# A Nanobody Against a Paenibacillus Cupin

The target was a cupin type-2 domain-containing protein from Paenibacillus. Its binding site combined β-strand surface with adjoining loops, mixing aliphatic side chains with histidines and glutamates.

Target sequence: MKIYRLKPEDRRSITAYGSEGAEITPILRSTTACHVAQLKLSAGGSVGLHPAVGEQVFLVLEGEGWVEGETDERVVVRSGEAAYWTNGENHQSGSDKGLTALLIEGEELIIRLSLEWSDS

Starting nanobody sequence: EVQLVESGGGLVQPGGSLRLSCAASGFTFSDYYMSWVRQAPGKGLEWIGRIFTRGSTDYNPSLKSLVTISRDNSKNTLYLQMNSLRAEDTATYYCARYAGFFGPELDIWGQGTTVTVSS

Structure prediction before any mutation:
């Protein structure tokens, strides 16, 4: 499992088209089809342990929770932080207070965010 | 209208080889991960393996030396090559499509093709 974060220093100003006060942070790129969904966890909710099919990104949009990968080390994740799981990796997630996350699944995800943590 | 149709099953001798085909229609085949699954008479489903959109594969460790999964996205066709077949490989073989919603769920199945390994 790896943890990534949206960092202010990775933001790029958009100055074209008469744009003002606009910044963009690239998150990931894929050259293959991917699936994108929103996950909502209620307070005390969880997604139980299961293997990834393809690579997966779990990007917290709102709230706070925890994620676990193959090493079973529980890592706290907050808004703007993302977990990454490789193909076949057993993983789970949960939240005491609830969260909303963007889920992205693909066979080759090129992560553009800054790496914060890795279990290996 | 979404369909998967297996073919190439039949009778084969022990130690023989067989290639199964799966013709896909009614969806963009090149966008989906695909799987082969088999069911021996009186047994449960056994997952054989999967193939990703670009041709990389994952196999059931117990079958990895016996099988090769491939795909031809230009022909909307999935293949299963089986070698060194044994009587225990007698089964109905299904191709199936991954639903693509964050897990191993298979949402579309073929009707199956029967392989009998007998002397």
């Amino acid at each position: 499992m790896k943890i990534y974060r949206l960092k202010p220093e990775d933001r790029r100003s958009i100055t074209a088209y008469g744009s003002e006060g606009a910044e963009i942070t690239p998150i990931l790129r894929s050259t293959t089809a991917c699936h994108v969904a929103q996950l909502k966890l209620s307070a005390g909710g969880s997604v139980g342990l299961h293997p990834a099919v393809g690579e997966q990104v779990f990007l917290v949009l709102e709230g706070e929770g925890w994620v676990e990968g193959e090493t079973d080390e529980r890592v706290v994740v907050r808004s703007g932080e993302a977990a990454y799981w490789t193909n076949g990796e057993n993983h789970q997630s949960g939240s005491d207070k609830g969260l909303t996350a963007l889920l992205i699944e693909g066979e080759e995800l090129i992560i553009r965010l800054s790496l914060e943590w890795s279990d290996s | 209208e979404v369909q998967l149709v297996e073919s190439g099953g039949g009778l084969v001798q022990p130690g023989g080889s067989l290639r199964l085909s799966c013709a896909a229609s009614g969806f963009t085949f090149s966008d989906y991960y695909m799987s082969w699954v088999r069911q021996a008479p009186g047994k449960g489903l056994e997952w054989i393996g999967r193939i990703f959109t670009r041709g990389s594969t994952d196999y059931n460790p117990s079958l990895k030396s016996l099988v090769t999964i491939s795909r031809d996205n230009s022909k909307n066709t999935l293949y299963l090559q089986m070698n060194s077949l044994r009587a225990e490989d007698t089964a109905t073989y299904y191709c199936a499509r991954y639903a693509g919603f964050f897990g191993p769920e298979l949402d579309i199945w073929g009707q199956g093709t029967t392989v009998t390994v007998s002397s």

All structures and binding effects were computed rather than measured. Each mutant was compared with the template, the best design up to that point. Numbering is sequential along each chain and follows no antibody scheme.

## CDR3 and the strand surface

When it came to F102T with P104L, predicted binding got worse. Binder Phe102 had rested on target His35, Val36, Ala37, Gln56 and Leu103 through Glu105, while binder Pro104 met target Val53. The mutant could not be placed reliably. Threonine probably covered less of the strands, but the two substitutions could not be judged separately.

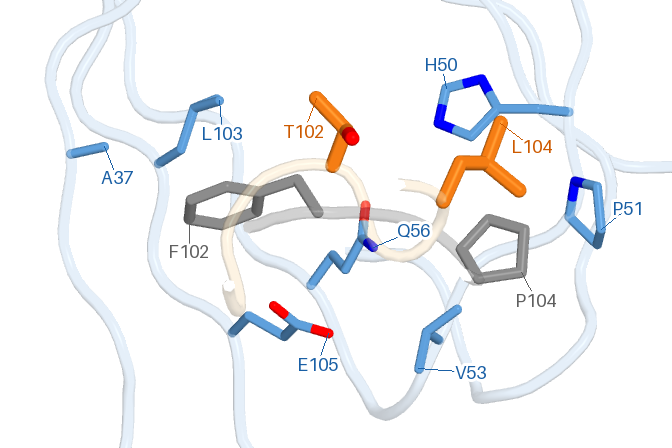
F102T and P104L near target Ala37, Val53 and Leu103, with old side chains gray, new ones orange and target residues blue. Only one of the repeated predictions is pictured each time, with dashes for its possible hydrogen bonds; the text counts only contacts that most of the models share.

## CDR2 and the target loops

For R54G, the short version was likely better binding, and this mutant became the template. Binder Arg54 had contacted target Thr32 and Glu107 and formed a salt bridge with Glu108; glycine kept only a backbone hydrogen bond to Glu107. Binder Tyr33 and Thr53 also let go of Glu107, but Tyr33 gained target His35 and Glu105, and binder Asp31 gained a backbone hydrogen bond to His35. This rearrangement apparently outweighed the salt bridge.

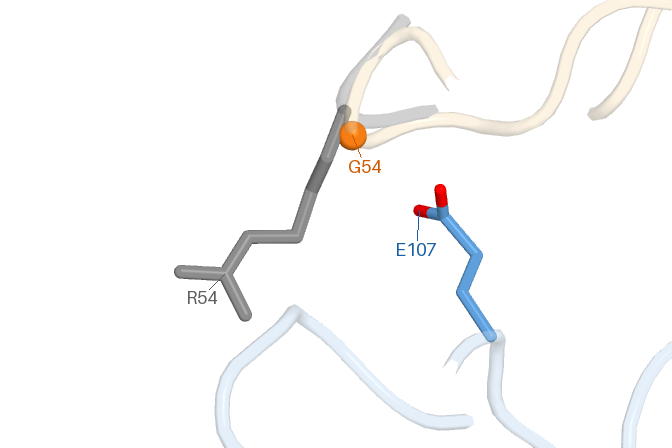
R54G beside target Glu107, with the old binder superimposed on the new pose.

The F52A mutant was expected to be far less able to bind. The ring of binder Phe52 had lain against target Val53, Gly54 and Glu107, spanning two loops. Alanine gave no dependable pose, presumably because a methyl group could not bridge them.

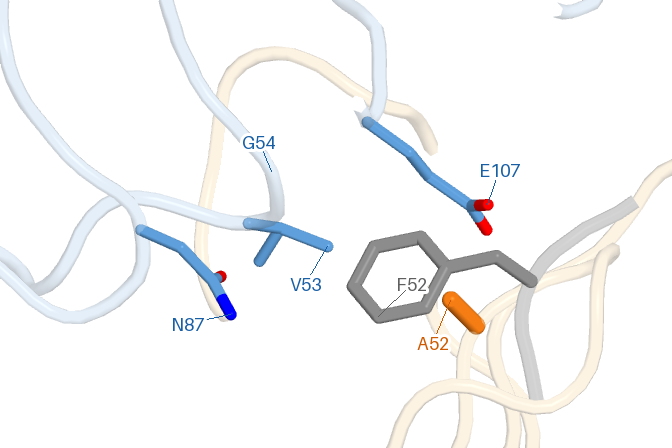
F52A with target Val53, Gly54, Asn87 and Glu107.

In predicted binding, the S56F mutant was impaired. Binder Ser56 had sat against target Glu107, hydrogen bonding through both backbone and side chain. Phenylalanine removed the hydroxyl and may have crowded the glutamate, although the resulting complex was too uncertain to show this.

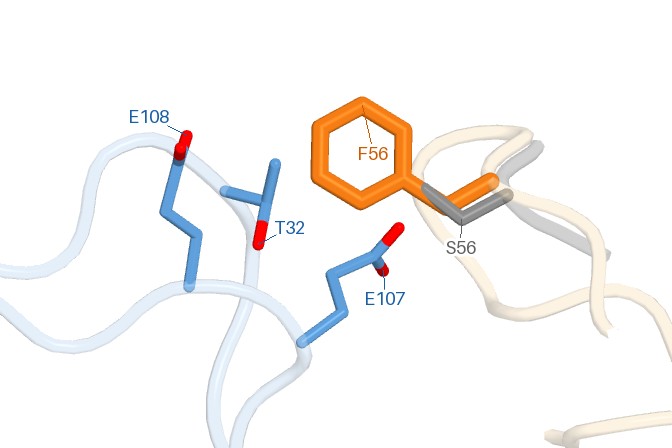
S56F with target Thr32, Glu107 and Glu108.

## Around target Val53 and His35

As for Y98N, computed binding became far worse. Binder Tyr98 had only grazed target Val53, yet asparagine left the binder without a convincing placement. So small a contact did not explain the loss; the aromatic ring may have supported the shape of CDR3.

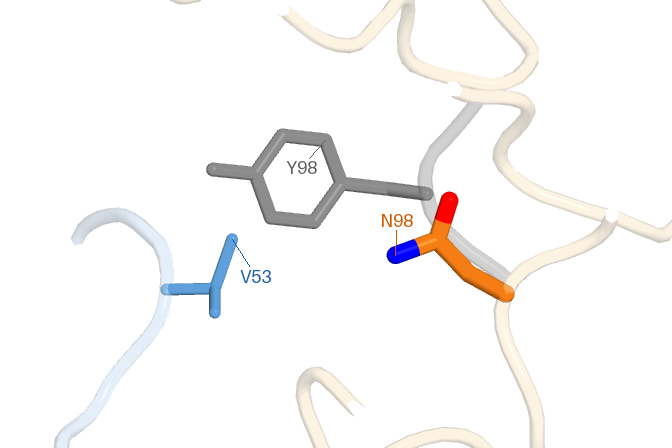
Y98N beside target Val53.

The verdict on D31S was likely no change, and the template kept its aspartate. Both residues hydrogen bonded to target His35 through the binder backbone, which suggested that the side chain and its charge contributed little.

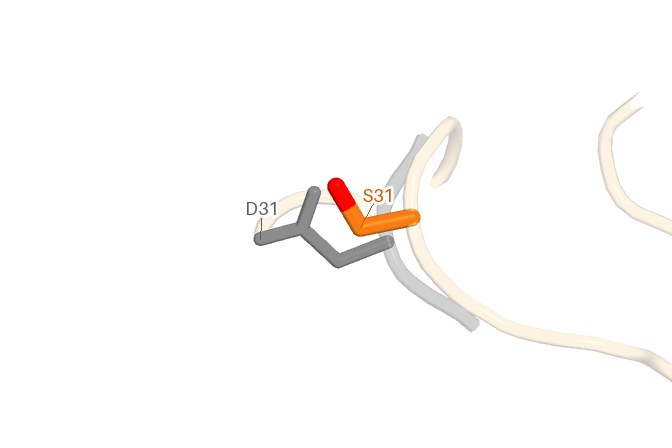
D31S, with no target residue near enough to be drawn.

## The phenylalanines of CDR2 and CDR3

F52S was predicted to leave the nanobody much less able to bind. Serine replaced the ring that had joined target Val53, Gly54 and Glu107, and no reliable complex emerged. Like alanine, it was probably too short, and its hydroxyl was a poor substitute for nonpolar surface.

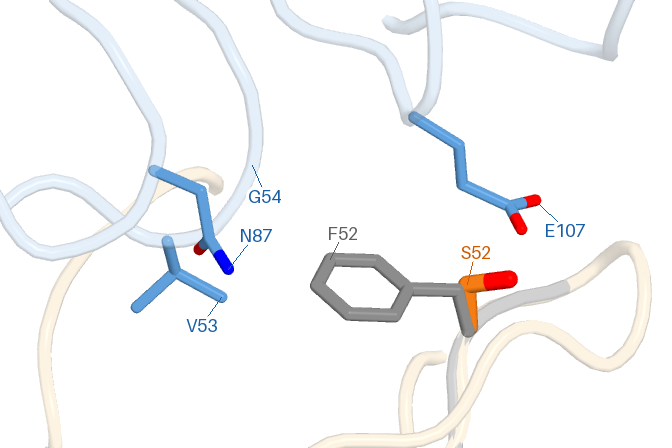
The F52S mutant superimposed on the earlier pose, with target Val53, Gly54, Asn87 and Glu107.

In modelled binding, the F102Y mutant was severely impaired. Binder Phe102 had occupied the patch formed by target His35 through Ala37 and Leu103 through Glu105, with a backbone hydrogen bond to target His50. Tyrosine added only a hydroxyl, yet the pose became uncertain. The patch may have offered that group neither room nor a partner to replace water.

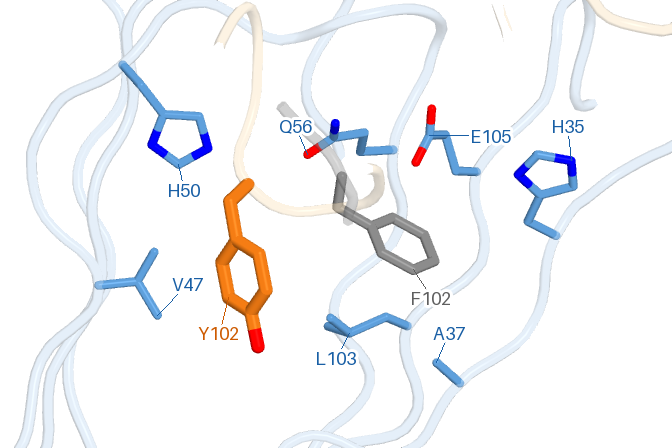
F102Y among target His35, Ala37, His50, Gln56, Leu103 and Glu105.

When it came to F52L, predicted binding got worse. Leucine maintained contact with target Glu107 but lost Val53 and Gly54. The penalty was milder than with alanine or serine, suggesting that nonpolar bulk did part of the work, while spanning both loops took the larger, flat ring.

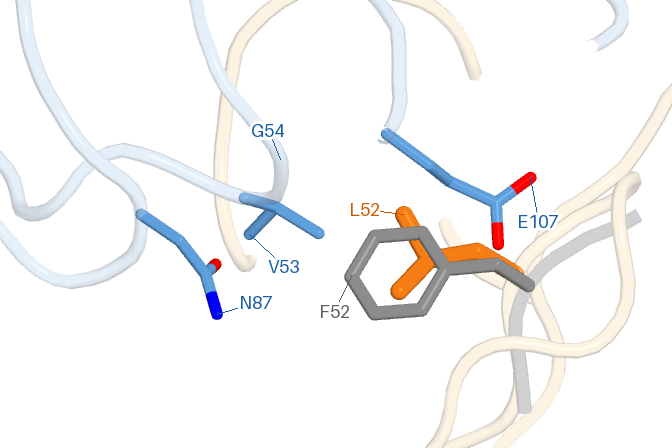
F52L with target Val53, Gly54, Asn87 and Glu107.

## Small residues in the binder loops

For S56G with G100P, the short version was likely better binding, and both entered the template. Binder Gly56 kept only the backbone hydrogen bond to target Glu107, while Pro100 met target His35 where glycine had made no lasting contact. Binder Tyr33 and Phe102 left His35. Tyr33 also reached target Gly54 and traded its hydrogen bond to Glu105 for bonds to the backbone of Gly106 and Glu107. Proline may have stiffened CDR3, but neither substitution was tested alone.

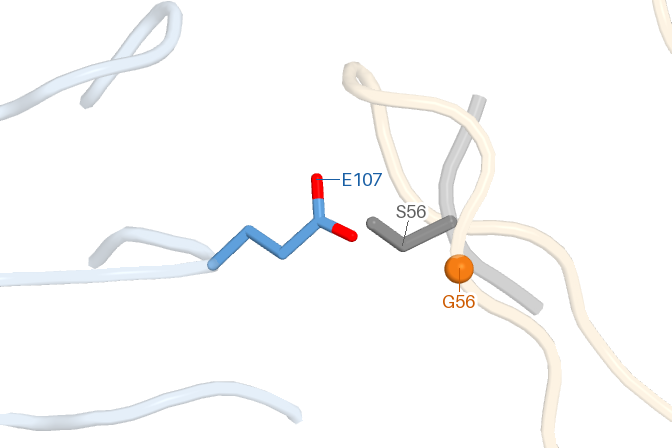
S56G beside target Glu107.

The P104F mutant was expected to be far less able to bind. Binder Pro104 had nestled against target Pro51 and Val53, and phenylalanine yielded no trustworthy placement. The larger ring may have been too bulky, or the loop may have needed proline's backbone constraint.

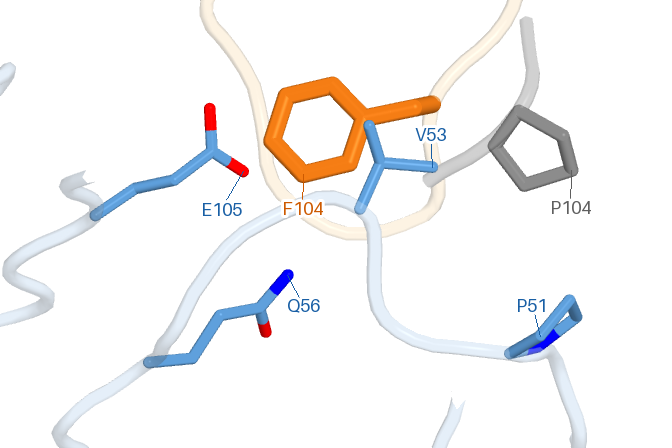
The P104F mutant superimposed on the earlier pose, with target Pro51, Val53, Gln56 and Glu105.

## Around target Gly106 and Glu107

In predicted binding, the Y33F mutant was greatly improved, and it became the template. Binder Tyr33 had touched target Val53, Gly54 and Glu105 while hydrogen bonding to the backbone of Gly106 and Glu107. Phenylalanine gave up those bonds and lay against all five residues. A buried hydroxyl must repay the cost of shedding water, and this one plausibly had not.

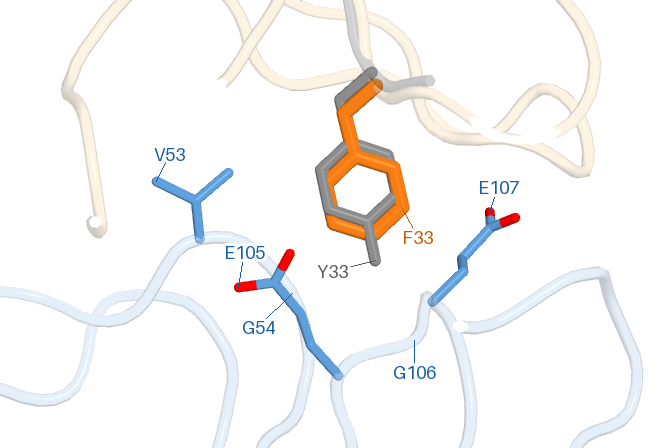
Y33F with target Val53, Gly54, Glu105, Gly106 and Glu107.

As for G54S in the binder, computed binding declined. Serine kept the backbone hydrogen bond to target Glu107 and added another through its side chain. However, binder Phe33 lost target Glu105, and binder Phe52 lost target Val53 and Gly54. Since glycine also outranked arginine here, having no side chain seemed to let the neighboring rings settle better.

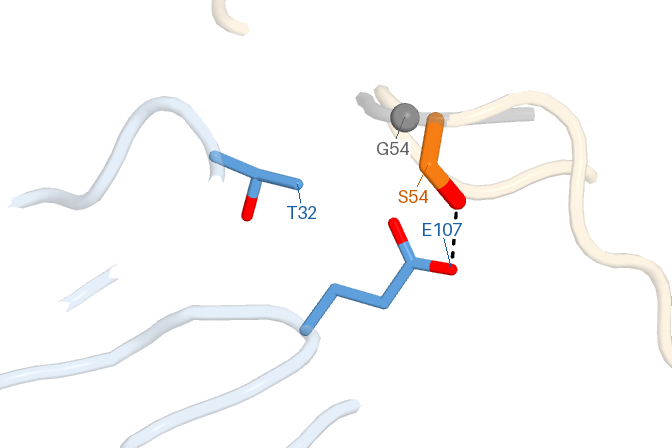
G54S with target Thr32 and Glu107.

## The flanks of the site

The verdict on Y98E with P100I was likely much worse binding. Binder Tyr98 had leaned on target Val53, and binder Pro100 on target His35; the mutant had no well-defined pose. A charge beside valine or the loss of proline's rigidity could each have contributed.

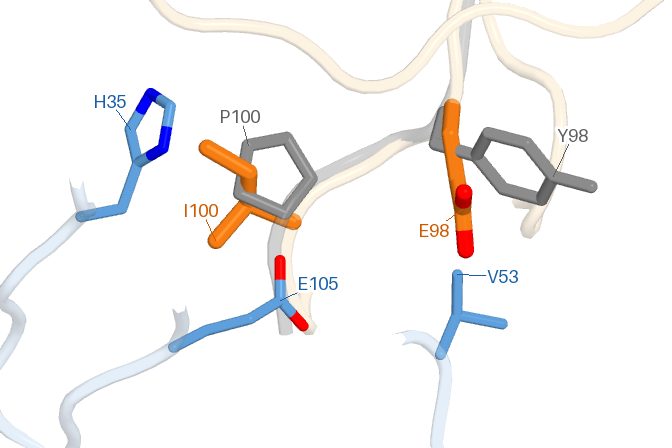
The Y98E and P100I mutant superimposed on the earlier pose, with target His35, Val53 and Glu105.

S30Y was predicted to leave the nanobody about as able to bind, and it was not retained. Binder Ser30 had just brushed target Ala33, whereas tyrosine made fuller contact. Extra surface at this spot apparently counted for little.

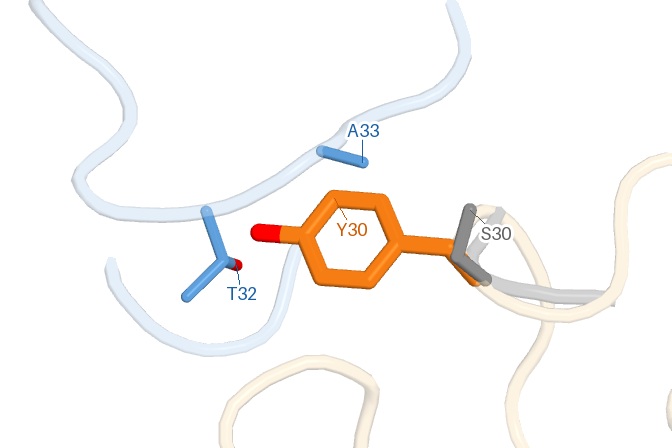
S30Y with target Thr32 and Ala33.

## Binder positions 33 and 53

In modelled binding, the mutant combining F33Y and T53N was impaired. Binder Tyr33 regained its hydrogen bonds to the target backbone but lay against only Val53 and Glu105. Binder Asn53 kept threonine's bond to the backbone of target Ala33 and lost the one to Thr32. The earlier Y33F result implicated the restored hydroxyl, leaving the effect of asparagine uncertain.

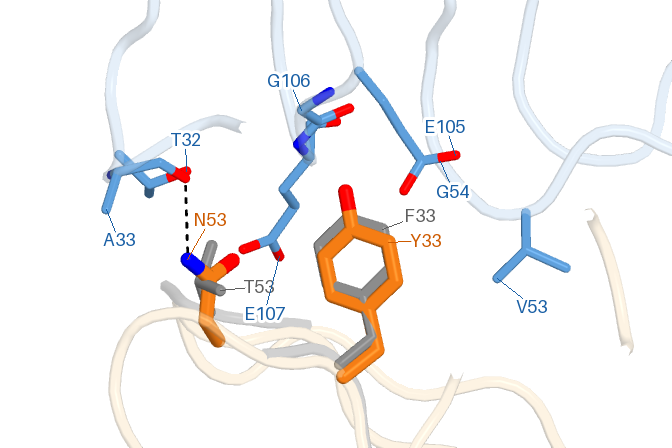
F33Y and T53N with target Thr32, Ala33, Val53, Gly106 and Glu107.

When it came to T53H with Y98M, predicted binding got far worse. Binder His53 lost the bond to target Thr32 but contacted Ala33, Cys34 and His35, adding a hydrogen bond to the last. Binder Met98 still touched target Val53. Meanwhile, binder Phe33 exchanged target Gly54 and Gly106 for His35, which binder Tyr32 no longer reached. The disturbance of CDR1 may have outweighed the new contacts, though neither substitution could be blamed alone.

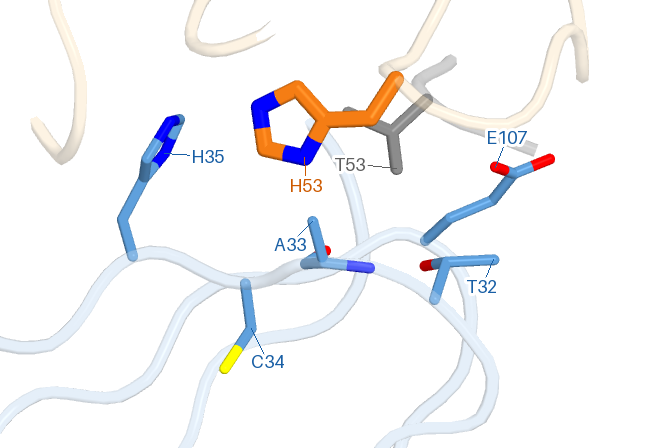
T53H with target Thr32, Ala33, Cys34, His35 and Glu107.

For F33L, the short version was likely far worse binding. Of the surface that binder Phe33 had covered across two target loops, leucine retained only a glancing contact with Val53, and binder Phe52 lost that same valine. Hydrophobicity alone seemed insufficient without the reach and flat face of a ring.

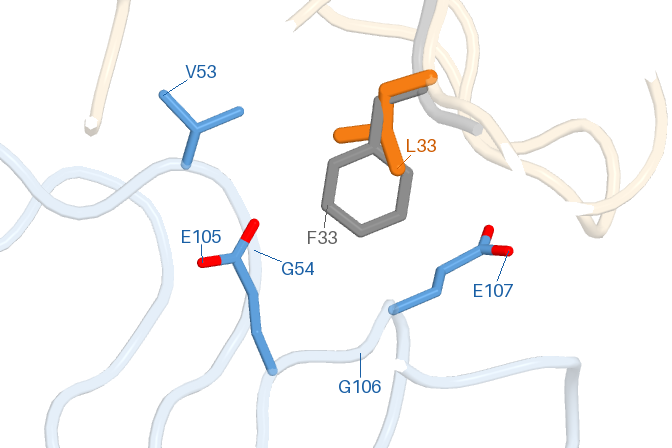
F33L with target Val53, Gly54, Glu105, Gly106 and Glu107.

## The interface as a whole

The best design carried R54G, S56G, G100P and Y33F, and its predicted binding was far better than that of the starting nanobody.

Final sequence: EVQLVESGGGLVQPGGSLRLSCAASGFTFSDYFMSWVRQAPGKGLEWIGRIFTGGGTDYNPSLKSLVTISRDNSKNTLYLQMNSLRAEDTATYYCARYAPFFGPELDIWGQGTTVTVSS

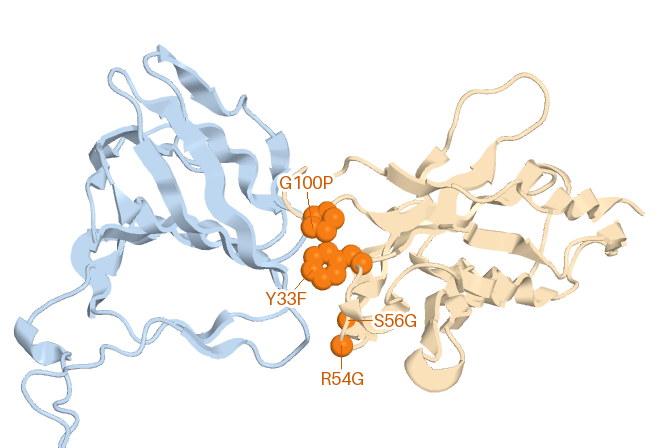
The final complex, with the target pale blue, the binder pale orange and side chains differing from the start as orange spheres.

In this confidently modelled complex, binder Phe101 occupied the strand patch that Phe102 had held in earlier models. Position 101 was never substituted, so the case for a phenyl ring on that patch was firmer than the identity of the residue supplying it.

The predictions favored an interface carried by phenylalanines: one from CDR3 over target Ala37 and Leu103, and two at binder positions 33 and 52, bridging target Val53 and Gly54 to Glu107. Around them, they favored glycine at binder position 54 and a small residue at 56, both holding target Glu107 through the backbone. Binder Tyr98 and Pro104 were best kept beside target Val53. Support for binder Thr53 and Pro100 came only from paired substitutions, while positions 30 and 31 tolerated the changes tried.

The predictions disfavored shrinking the rings, adding a hydroxyl at binder position 33 or 102, and placing a bulky ring at 56 or 104. They also weighed against extra hydrogen bonds that came at the expense of aromatic packing.